Nanobody design against a putative quinol monooxygenase

The target is a putative quinol monooxygenase from Alphaproteobacteria, possibly one domain of a larger protein. Its binding site is mostly helical, with an acidic stretch from Glu13 to Asp24, which includes Phe21, and a second stretch from Ala67 to Met81.

Target sequence: MLIAIVDFHVAAEDRQAAIDFLMDEAPAITAMPGNRGHRVVTNAGTDTHVGLIHEWETPDAFAAYLASPVFSRSGETLRPMMTAPPTSRRLVAEPHDDSAA

Starting nanobody: QVQLQESGGGLVQAGGSLRLSCAASGSISSFTMVTWYRQAPGKQREWVATMLNGKRKYYASSVEGRFTLSRDNAKNTVYLQMNSLKPEDTAVYYCNLHQRGGGYWGQGTQVTVSS

Predicted starting complex, target first:
Amino acid sequence: MLIAIVDFHVAAEDRQAAIDFLMDEAPAITAMPGNRGHRVVTNAGTDTHVGLIHEWETPDAFAAYLASPVFSRSGETLRPMMTAPPTSRRLVAEPHDDSAA
Amino acid sequence: QVQLQESGGGLVQAGGSLRLSCAASGSISSFTMVTWYRQAPGKQREWVATMLNGKRKYYASSVEGRFTLSRDNAKNTVYLQMNSLKPEDTAVYYCNLHQRGGGYWGQGTQVTVSS
Repeated sequence: MLIAIVDFHVAAEDRQAAIDFLMDEAPAITAMPGNRGHRVVTNAGTDTHVGLIHEWETPDAFAAYLASPVFSRSGETLRPMMTAPPTSRRLVAEPHDDSAA
Repeated sequence: QVQLQESGGGLVQAGGSLRLSCAASGSISSFTMVTWYRQAPGKQREWVATMLNGKRKYYASSVEGRFTLSRDNAKNTVYLQMNSLKPEDTAVYYCNLHQRGGGYWGQGTQVTVSS
């Protein structure tokens, strides 16, 4: 499984617009082959943070998303609102708790 | 339901000016995010400018200083004033309005800048 974590900051008065935009994209992204999750998150300690967590079955499914018009539109639309460069982490994950149950 | 209509495109000489309009009708809650994109033949759509919350304005580096966003709330219209036009500004220009509950596109307006 691939986990993609993106964090960025906007002006506090713009945060809800960024959240709404990302939430309205959710149906298109969750319908893509291999998507396992799409979550918009905020850090409770600030009113400027927006985060995005995606779960993808494979790196190939994630690569297809990166090549999609949806990804291009998201980046072009949101980047001008950002007060600093976004951070992006891409993790390959395996089940950690292999319970004997 | 929201419908958008772009207008104000046309043919203009290099160095000239045009003003594009993006008029919104239907159930408008606010101008939360209004974005202009453009697409030249054979190229991908390119971001041009965004008006956020009807106030903050952002421009692509290729147009900054030449293009200006404004709005008329009484007419539910956002304008893109394009000055010092160059042949490379030739494209179909699209507006997109995003508000709570949806994003909407116009059909586009052609801008052609001759040298």

All structures and outcomes here are computed predictions, untested by experiment. Residues are numbered sequentially along each chain, without an antibody numbering scheme. Mutations are always in the binder, and each variant is made from and compared with the template, the best design so far.

Variant 1. Thr32 in CDR1 touches target Ala17, and Asn53 in CDR2 hydrogen-bonds to target Asp14 and the Glu13 backbone. What do Thr32Ile and Asn53Arg do together? Prediction: The score is about level, and the template stays. The variant cannot be placed reliably, so neither mutation's contacts can be judged.

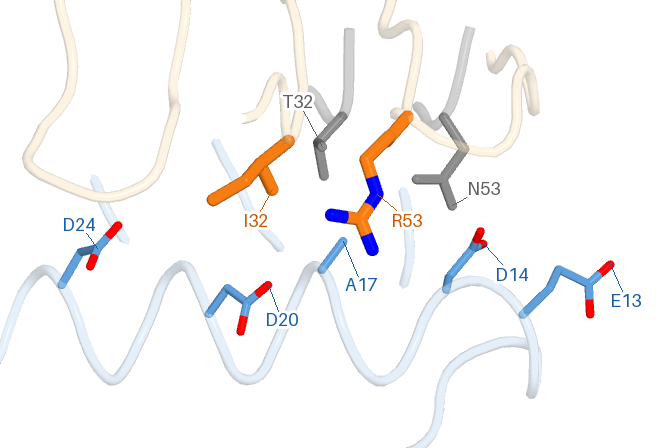
Thr32Ile and Asn53Arg near target Glu13, Asp14 and Ala17, with old side chains gray, new ones orange and target residues blue, as in all close-ups. Only one of the repeated predictions is pictured each time, with dashes for its possible hydrogen bonds; the discussion ignores those that don't recur across predictions.

Variant 2. Arg56 in CDR2 forms salt bridges with target Glu13 and Asp14. How does Arg56Tyr fare? Prediction: It scores below the template. Its pose is uncertain, but neutral tyrosine cannot form salt bridges, a likely cost beside two carboxylates.

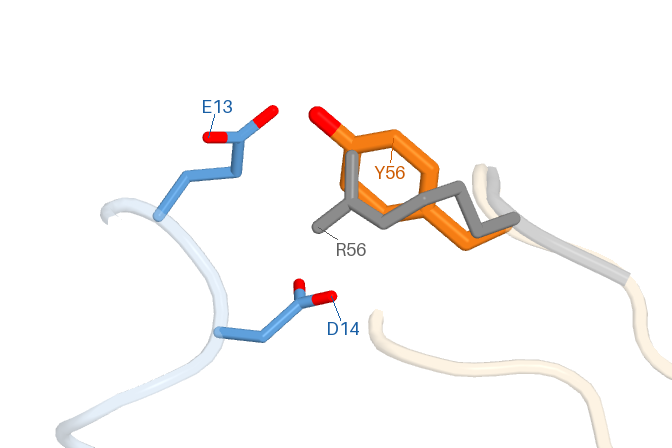
Arg56Tyr laid onto the template's pose, with target Glu13 and Asp14.

Variant 3. Tyr58 in CDR2 rests against target Pro80 and Met81. What follows from Tyr58Asn? Prediction: Predicted binding is weaker, and no dependable pose emerges. A small polar amide probably covers this nonpolar patch less well than a ring.

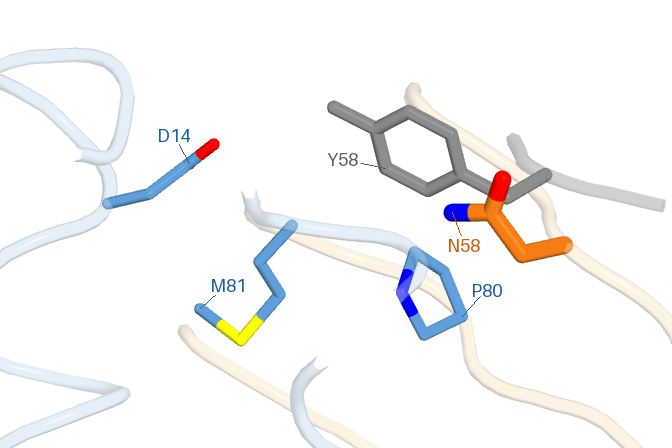
Tyr58Asn with target Asp14, Pro80 and Met81.

Variant 4. Met33 in CDR1 contacts target Phe21 and Met81, while Gly101 in CDR3 has no steady partner. What is the effect of Met33Lys with Gly101His? Prediction: The predicted effect is negative, and the placement is unreliable. Burying a charge among hydrophobic residues may be costly, though the two mutations are not separated.

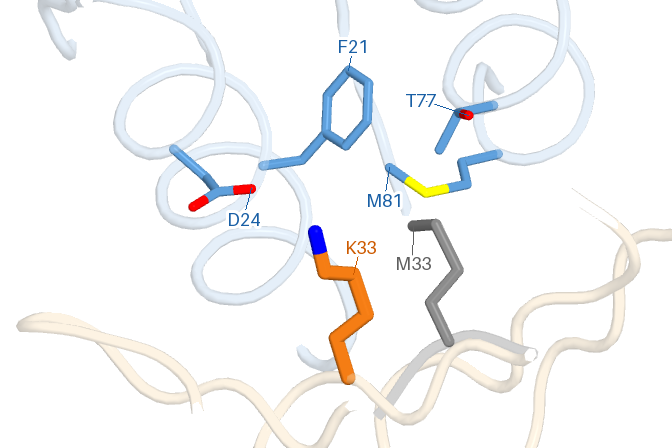
Met33Lys with target Phe21, Asp24, Thr77 and Met81.

Variant 5. Arg56 pairs with target Glu13 and Asp14, and Tyr58 covers target Pro80 and Met81. How do Arg56Pro and Tyr58Asp compare? Prediction: The pair is inferior by the score, with an unresolved pose. Losing the positive charge and putting an acid on the nonpolar patch could each contribute.

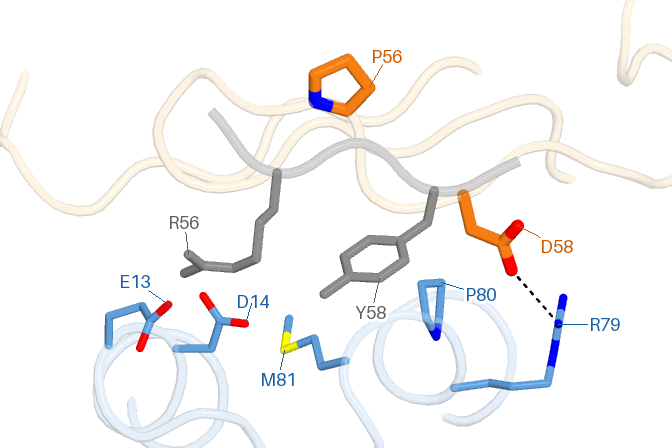
Arg56Pro and Tyr58Asp with target Glu13, Asp14, Pro80 and Met81.

Variant 6. Thr35 in CDR1 grazes target Thr77, and Leu52 in CDR2 lies against target Asp14 and Met81. What comes of Thr35Ile with Leu52Gln? Prediction: A predicted loss results, without a trustworthy pose. Glutamine may suit Met81 less than leucine does, or isoleucine may crowd its neighbors.

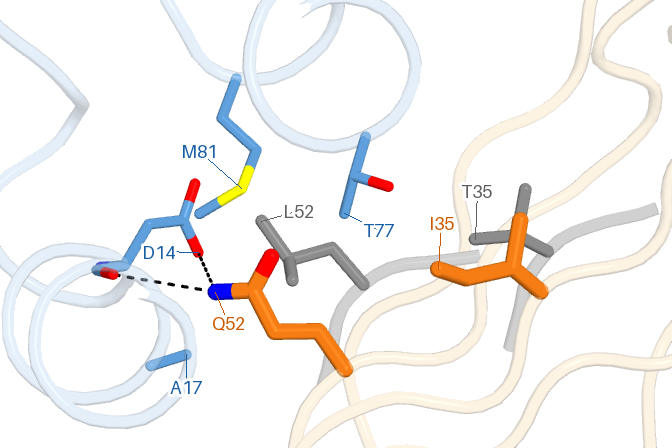
Thr35Ile and Leu52Gln with target Asp14, Thr77 and Met81.

Variant 7. Arg56 bridges target Glu13 and Asp14, and Gly102 in CDR3 brushes target Asp24. What happens when Arg56Tyr is combined with Gly102Ser? Prediction: This variant scores below the template, and its position is uncertain. Arg56Tyr alone also falls short, so serine need not be responsible.

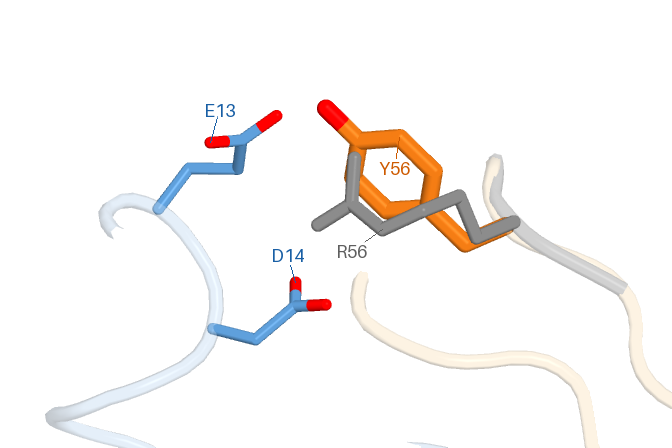
Arg56Tyr laid onto the template's pose, beside target Glu13 and Asp14.

Variant 8. In CDR3, Asn96 has no steady target contact, and Gly102 only skims target Asp24. Where do Asn96Asp and Gly102Tyr leave the design? Prediction: Predicted binding is weaker. With no reliable pose and so few original contacts, the cause is unclear.

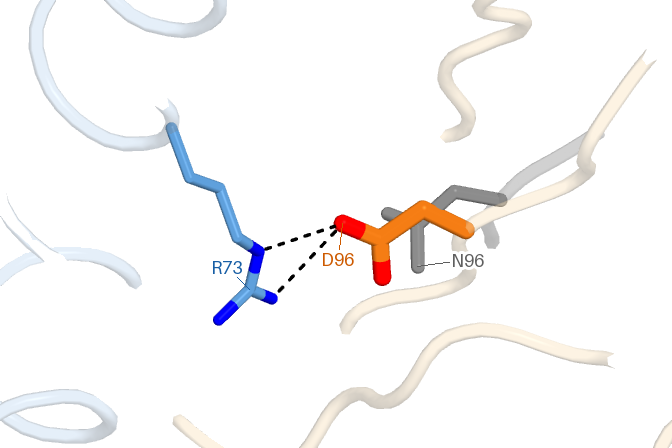
Asn96Asp with target Arg73.

Variant 9. Arg56 is the salt-bridge partner of target Glu13 and Asp14. What does Arg56Lys do? Prediction: It scores far above the template and replaces it. Lys56 keeps both salt bridges and also lies against Asp14. Its slimmer tip may fit this acidic pair better, although the contacts hardly explain so large a change.

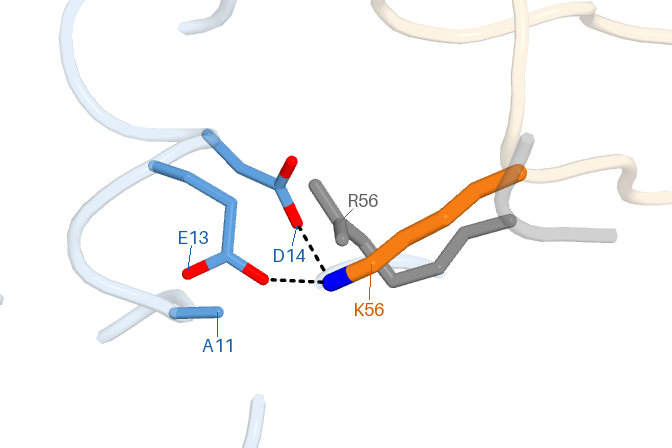
Arg56Lys with target Ala11, Glu13 and Asp14.

Variant 10. Asn96 makes no lasting contact with the target. How does Asn96Phe fare? Prediction: The predicted loss is large, and the model cannot settle on a pose. Lost contacts do not explain it; the ring might disturb the base of CDR3.

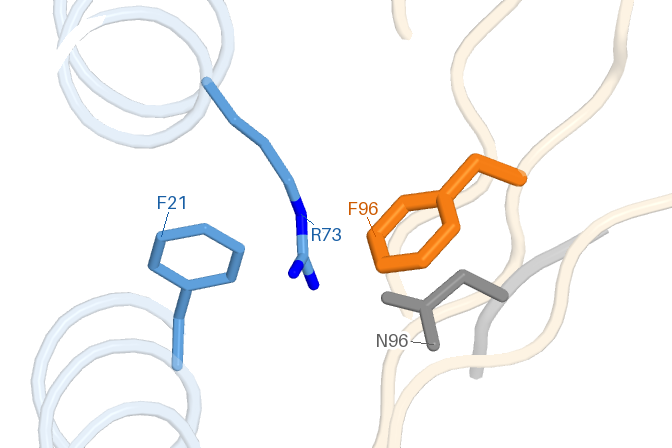
Asn96Phe with target Phe21 and Arg73.

Variant 11. Gly101 has no regular partner on the target. What is the effect of Gly101Ser? Prediction: The score is essentially unchanged, and the template is kept. Ser101 makes no steady contact either, suggesting room for a small side chain but little for it to do.

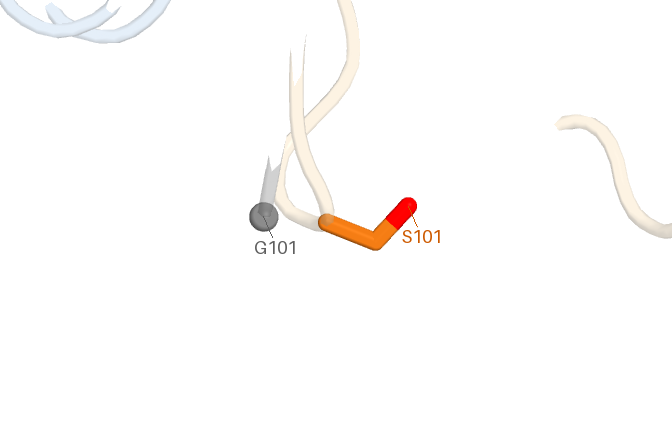
Gly101Ser, with no target residue close enough to be drawn.

Variant 12. In the template, the backbone of Gly103 in CDR3 hydrogen-bonds to target Asp24. What follows from Gly103Asn? Prediction: Predicted binding is much weaker, with no secure placement. Glycine permits backbone angles that other residues disfavor, and the bond to Asp24 may depend on that freedom.

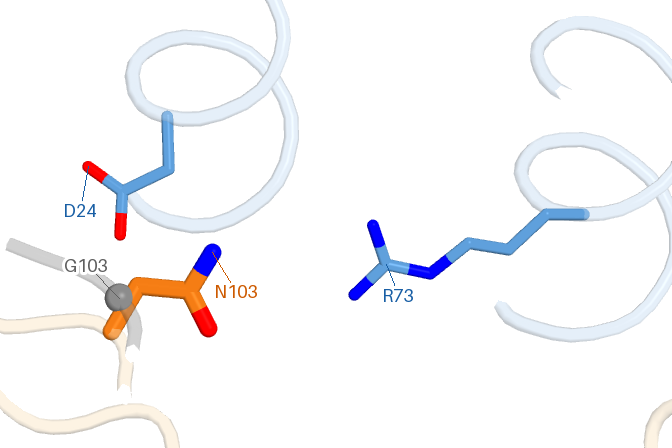
Gly103Asn with target Asp24 and Arg73.

Variant 13. Lys56 pairs with target Glu13 and Asp14. His98 in CDR3 touches target Phe21 and Asp24 and hydrogen-bonds to the latter. How do Lys56Arg and His98Tyr compare? Prediction: They are far inferior by the score, and the pose is doubtful. Undoing the lysine gain could account for this, leaving tyrosine's share unknown.

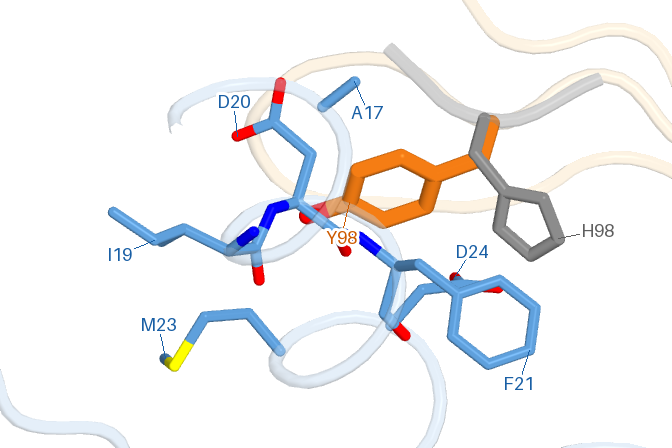
His98Tyr laid onto the template's pose, with target Asp20, Phe21 and Asp24.

Variant 14. Thr50 in CDR2 lightly touches target Thr77. What does Thr50Val do? Prediction: The predicted effect is strongly negative, and no convincing pose is found. Valine is similar in size, so the missing hydroxyl may matter, but the slight original contact does not show why.

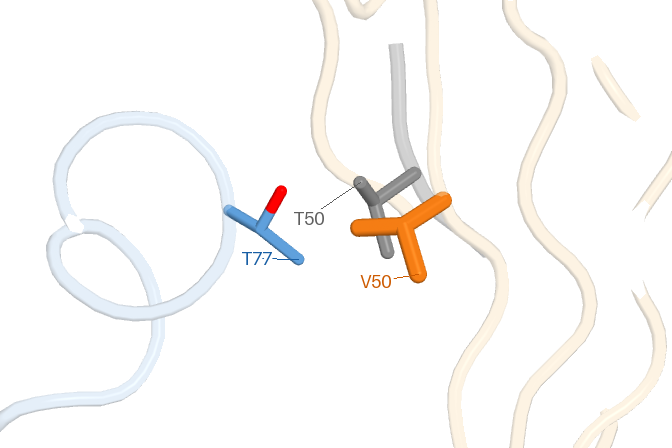
Thr50Val with target Thr77.

Variant 15. Gly103 bonds through its backbone to target Asp24. What comes of Gly103Asp? Prediction: It scores below the template. Asp103 trades that bond for a salt bridge with target Arg73. Binder Met33, Asn96 and Arg100 gain contacts with target Thr77, Arg73 and Asp20, respectively, while binder Trp47 loses Thr77 and Asn53 loses its bond to Asp14. As with asparagine, replacing glycine seems to unsettle the fit, and the new contacts apparently do not compensate.

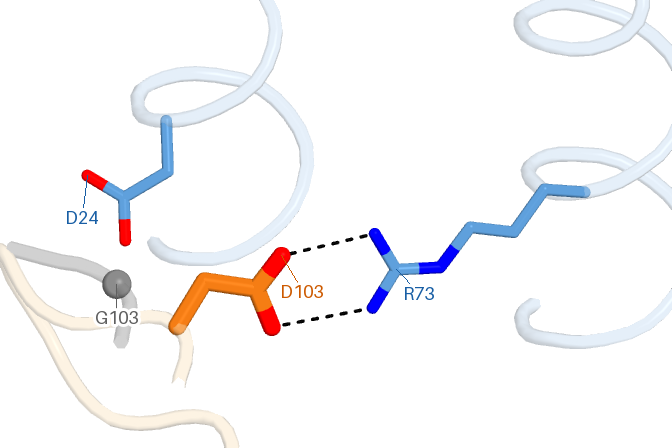
Gly103Asp with target Asp24 and Arg73.

Variant 16. Neither Phe31 in CDR1 nor Gly101 touches the target steadily. What happens with Phe31Ser and Gly101Ser? Prediction: The pair gives a predicted gain and becomes the template. Ser31 just reaches target Ala17, Ser101 still has no steady partner, and binder Trp105 now meets target Arg73. Since Gly101Ser alone is neutral, Phe31Ser is the likelier cause, perhaps because shedding a bulky ring lets the binder settle.

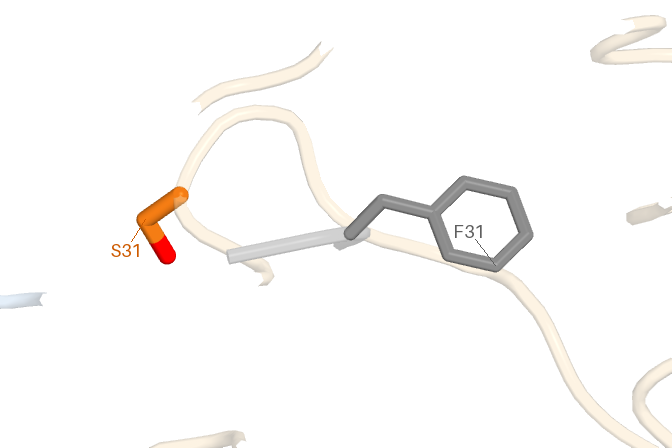
Phe31Ser, with the old binder laid onto the new pose and no target residue close enough to be drawn.

Variant 17. His98 contacts target Phe21 and Asp24, with a hydrogen bond to Asp24. How does His98Leu fare? Prediction: Predicted binding is stronger, and this variant becomes the template. Leu98 gives up the hydrogen bond but nestles against target Asp20, Phe21 and Asp24. Binder Tyr37 gains a hydrogen bond to target Arg73, while the Arg100 backbone loses one to Asp20. A compact hydrophobic fit beside Phe21 appears to matter more than the polar bond.

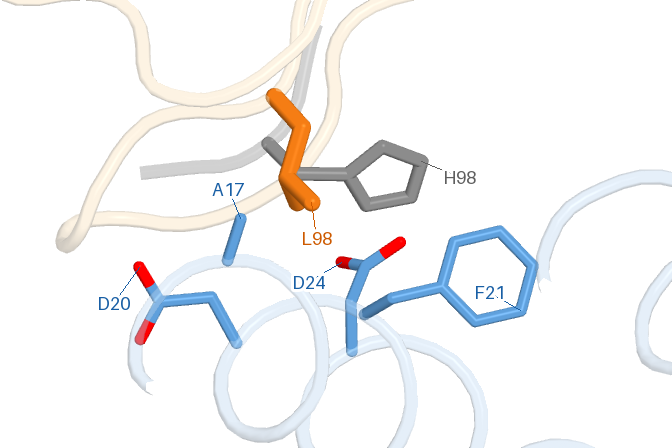
His98Leu with target Ala17, Asp20, Phe21 and Asp24.

Variant 18. Leu98 sits against target Asp20, Phe21 and Asp24. What is the effect of Leu98Trp? Prediction: It is far inferior by the score. Trp98 touches Phe21 and hydrogen-bonds to Asp24 but loses Asp20, to which the binder's Arg100 backbone bonds again. Binder Tyr37 loses its bond to Arg73, Trp47 loses target Thr77, and binder Arg45 comes near the like-charged Arg73. The large ring probably shifts the binder out of its better fit.

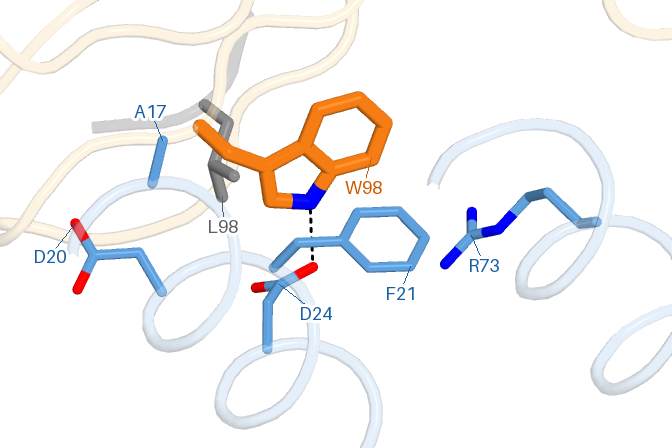
Leu98Trp with target Asp20, Phe21, Asp24 and Arg73.

The best design overall is variant 17, carrying Phe31Ser, Arg56Lys, His98Leu and Gly101Ser. It scores far above the starting nanobody, and its interface is predicted with confidence.

Final sequence: QVQLQESGGGLVQAGGSLRLSCAASGSISSSTMVTWYRQAPGKQREWVATMLNGKKKYYASSVEGRFTLSRDNAKNTVYLQMNSLKPEDTAVYYCNLLQRSGGYWGQGTQVTVSS

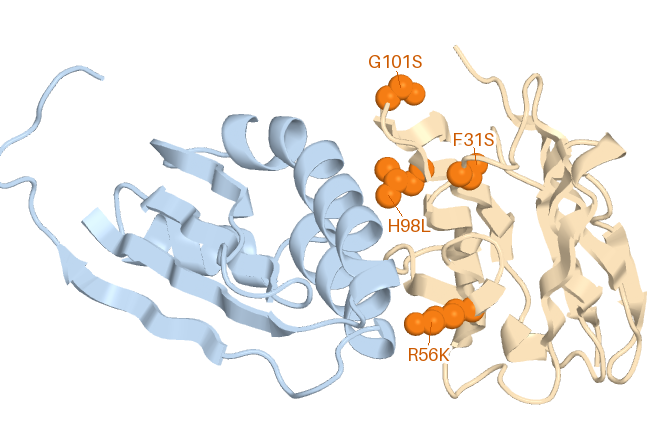
The final complex, with the target pale blue, the binder pale orange and side chains that differ from the start as orange spheres.

For this target, the predictions favor lysine at binder position 56 facing Glu13 and Asp14, with Asn53 hydrogen-bonding alongside. They favor a medium-sized hydrophobic residue, leucine, at 98 beside target Phe21. The target's Pro80 and Met81 patch is covered by the binder's nonpolar and aromatic Met33, Trp47, Leu52 and Tyr58. Binder Arg100 forms a salt bridge with target Asp20, and the Gly103 backbone bonds to Asp24. In the framework, Tyr37 hydrogen-bonds to target Arg73 and Thr77, the Trp47 backbone bonds to Glu76, and Trp105 lies against Arg73. Several of these residues are never varied alone, so their value is inferred from contacts.

The predictions also favor keeping Thr50, Asn96 and Gly103, and probably a small residue at 31. They argue against removing the charge at 56, placing small polar residues at 58 and putting large rings at 96 or 98. An added salt bridge or hydrogen bond is no assurance of stronger predicted binding when the surrounding fit shifts.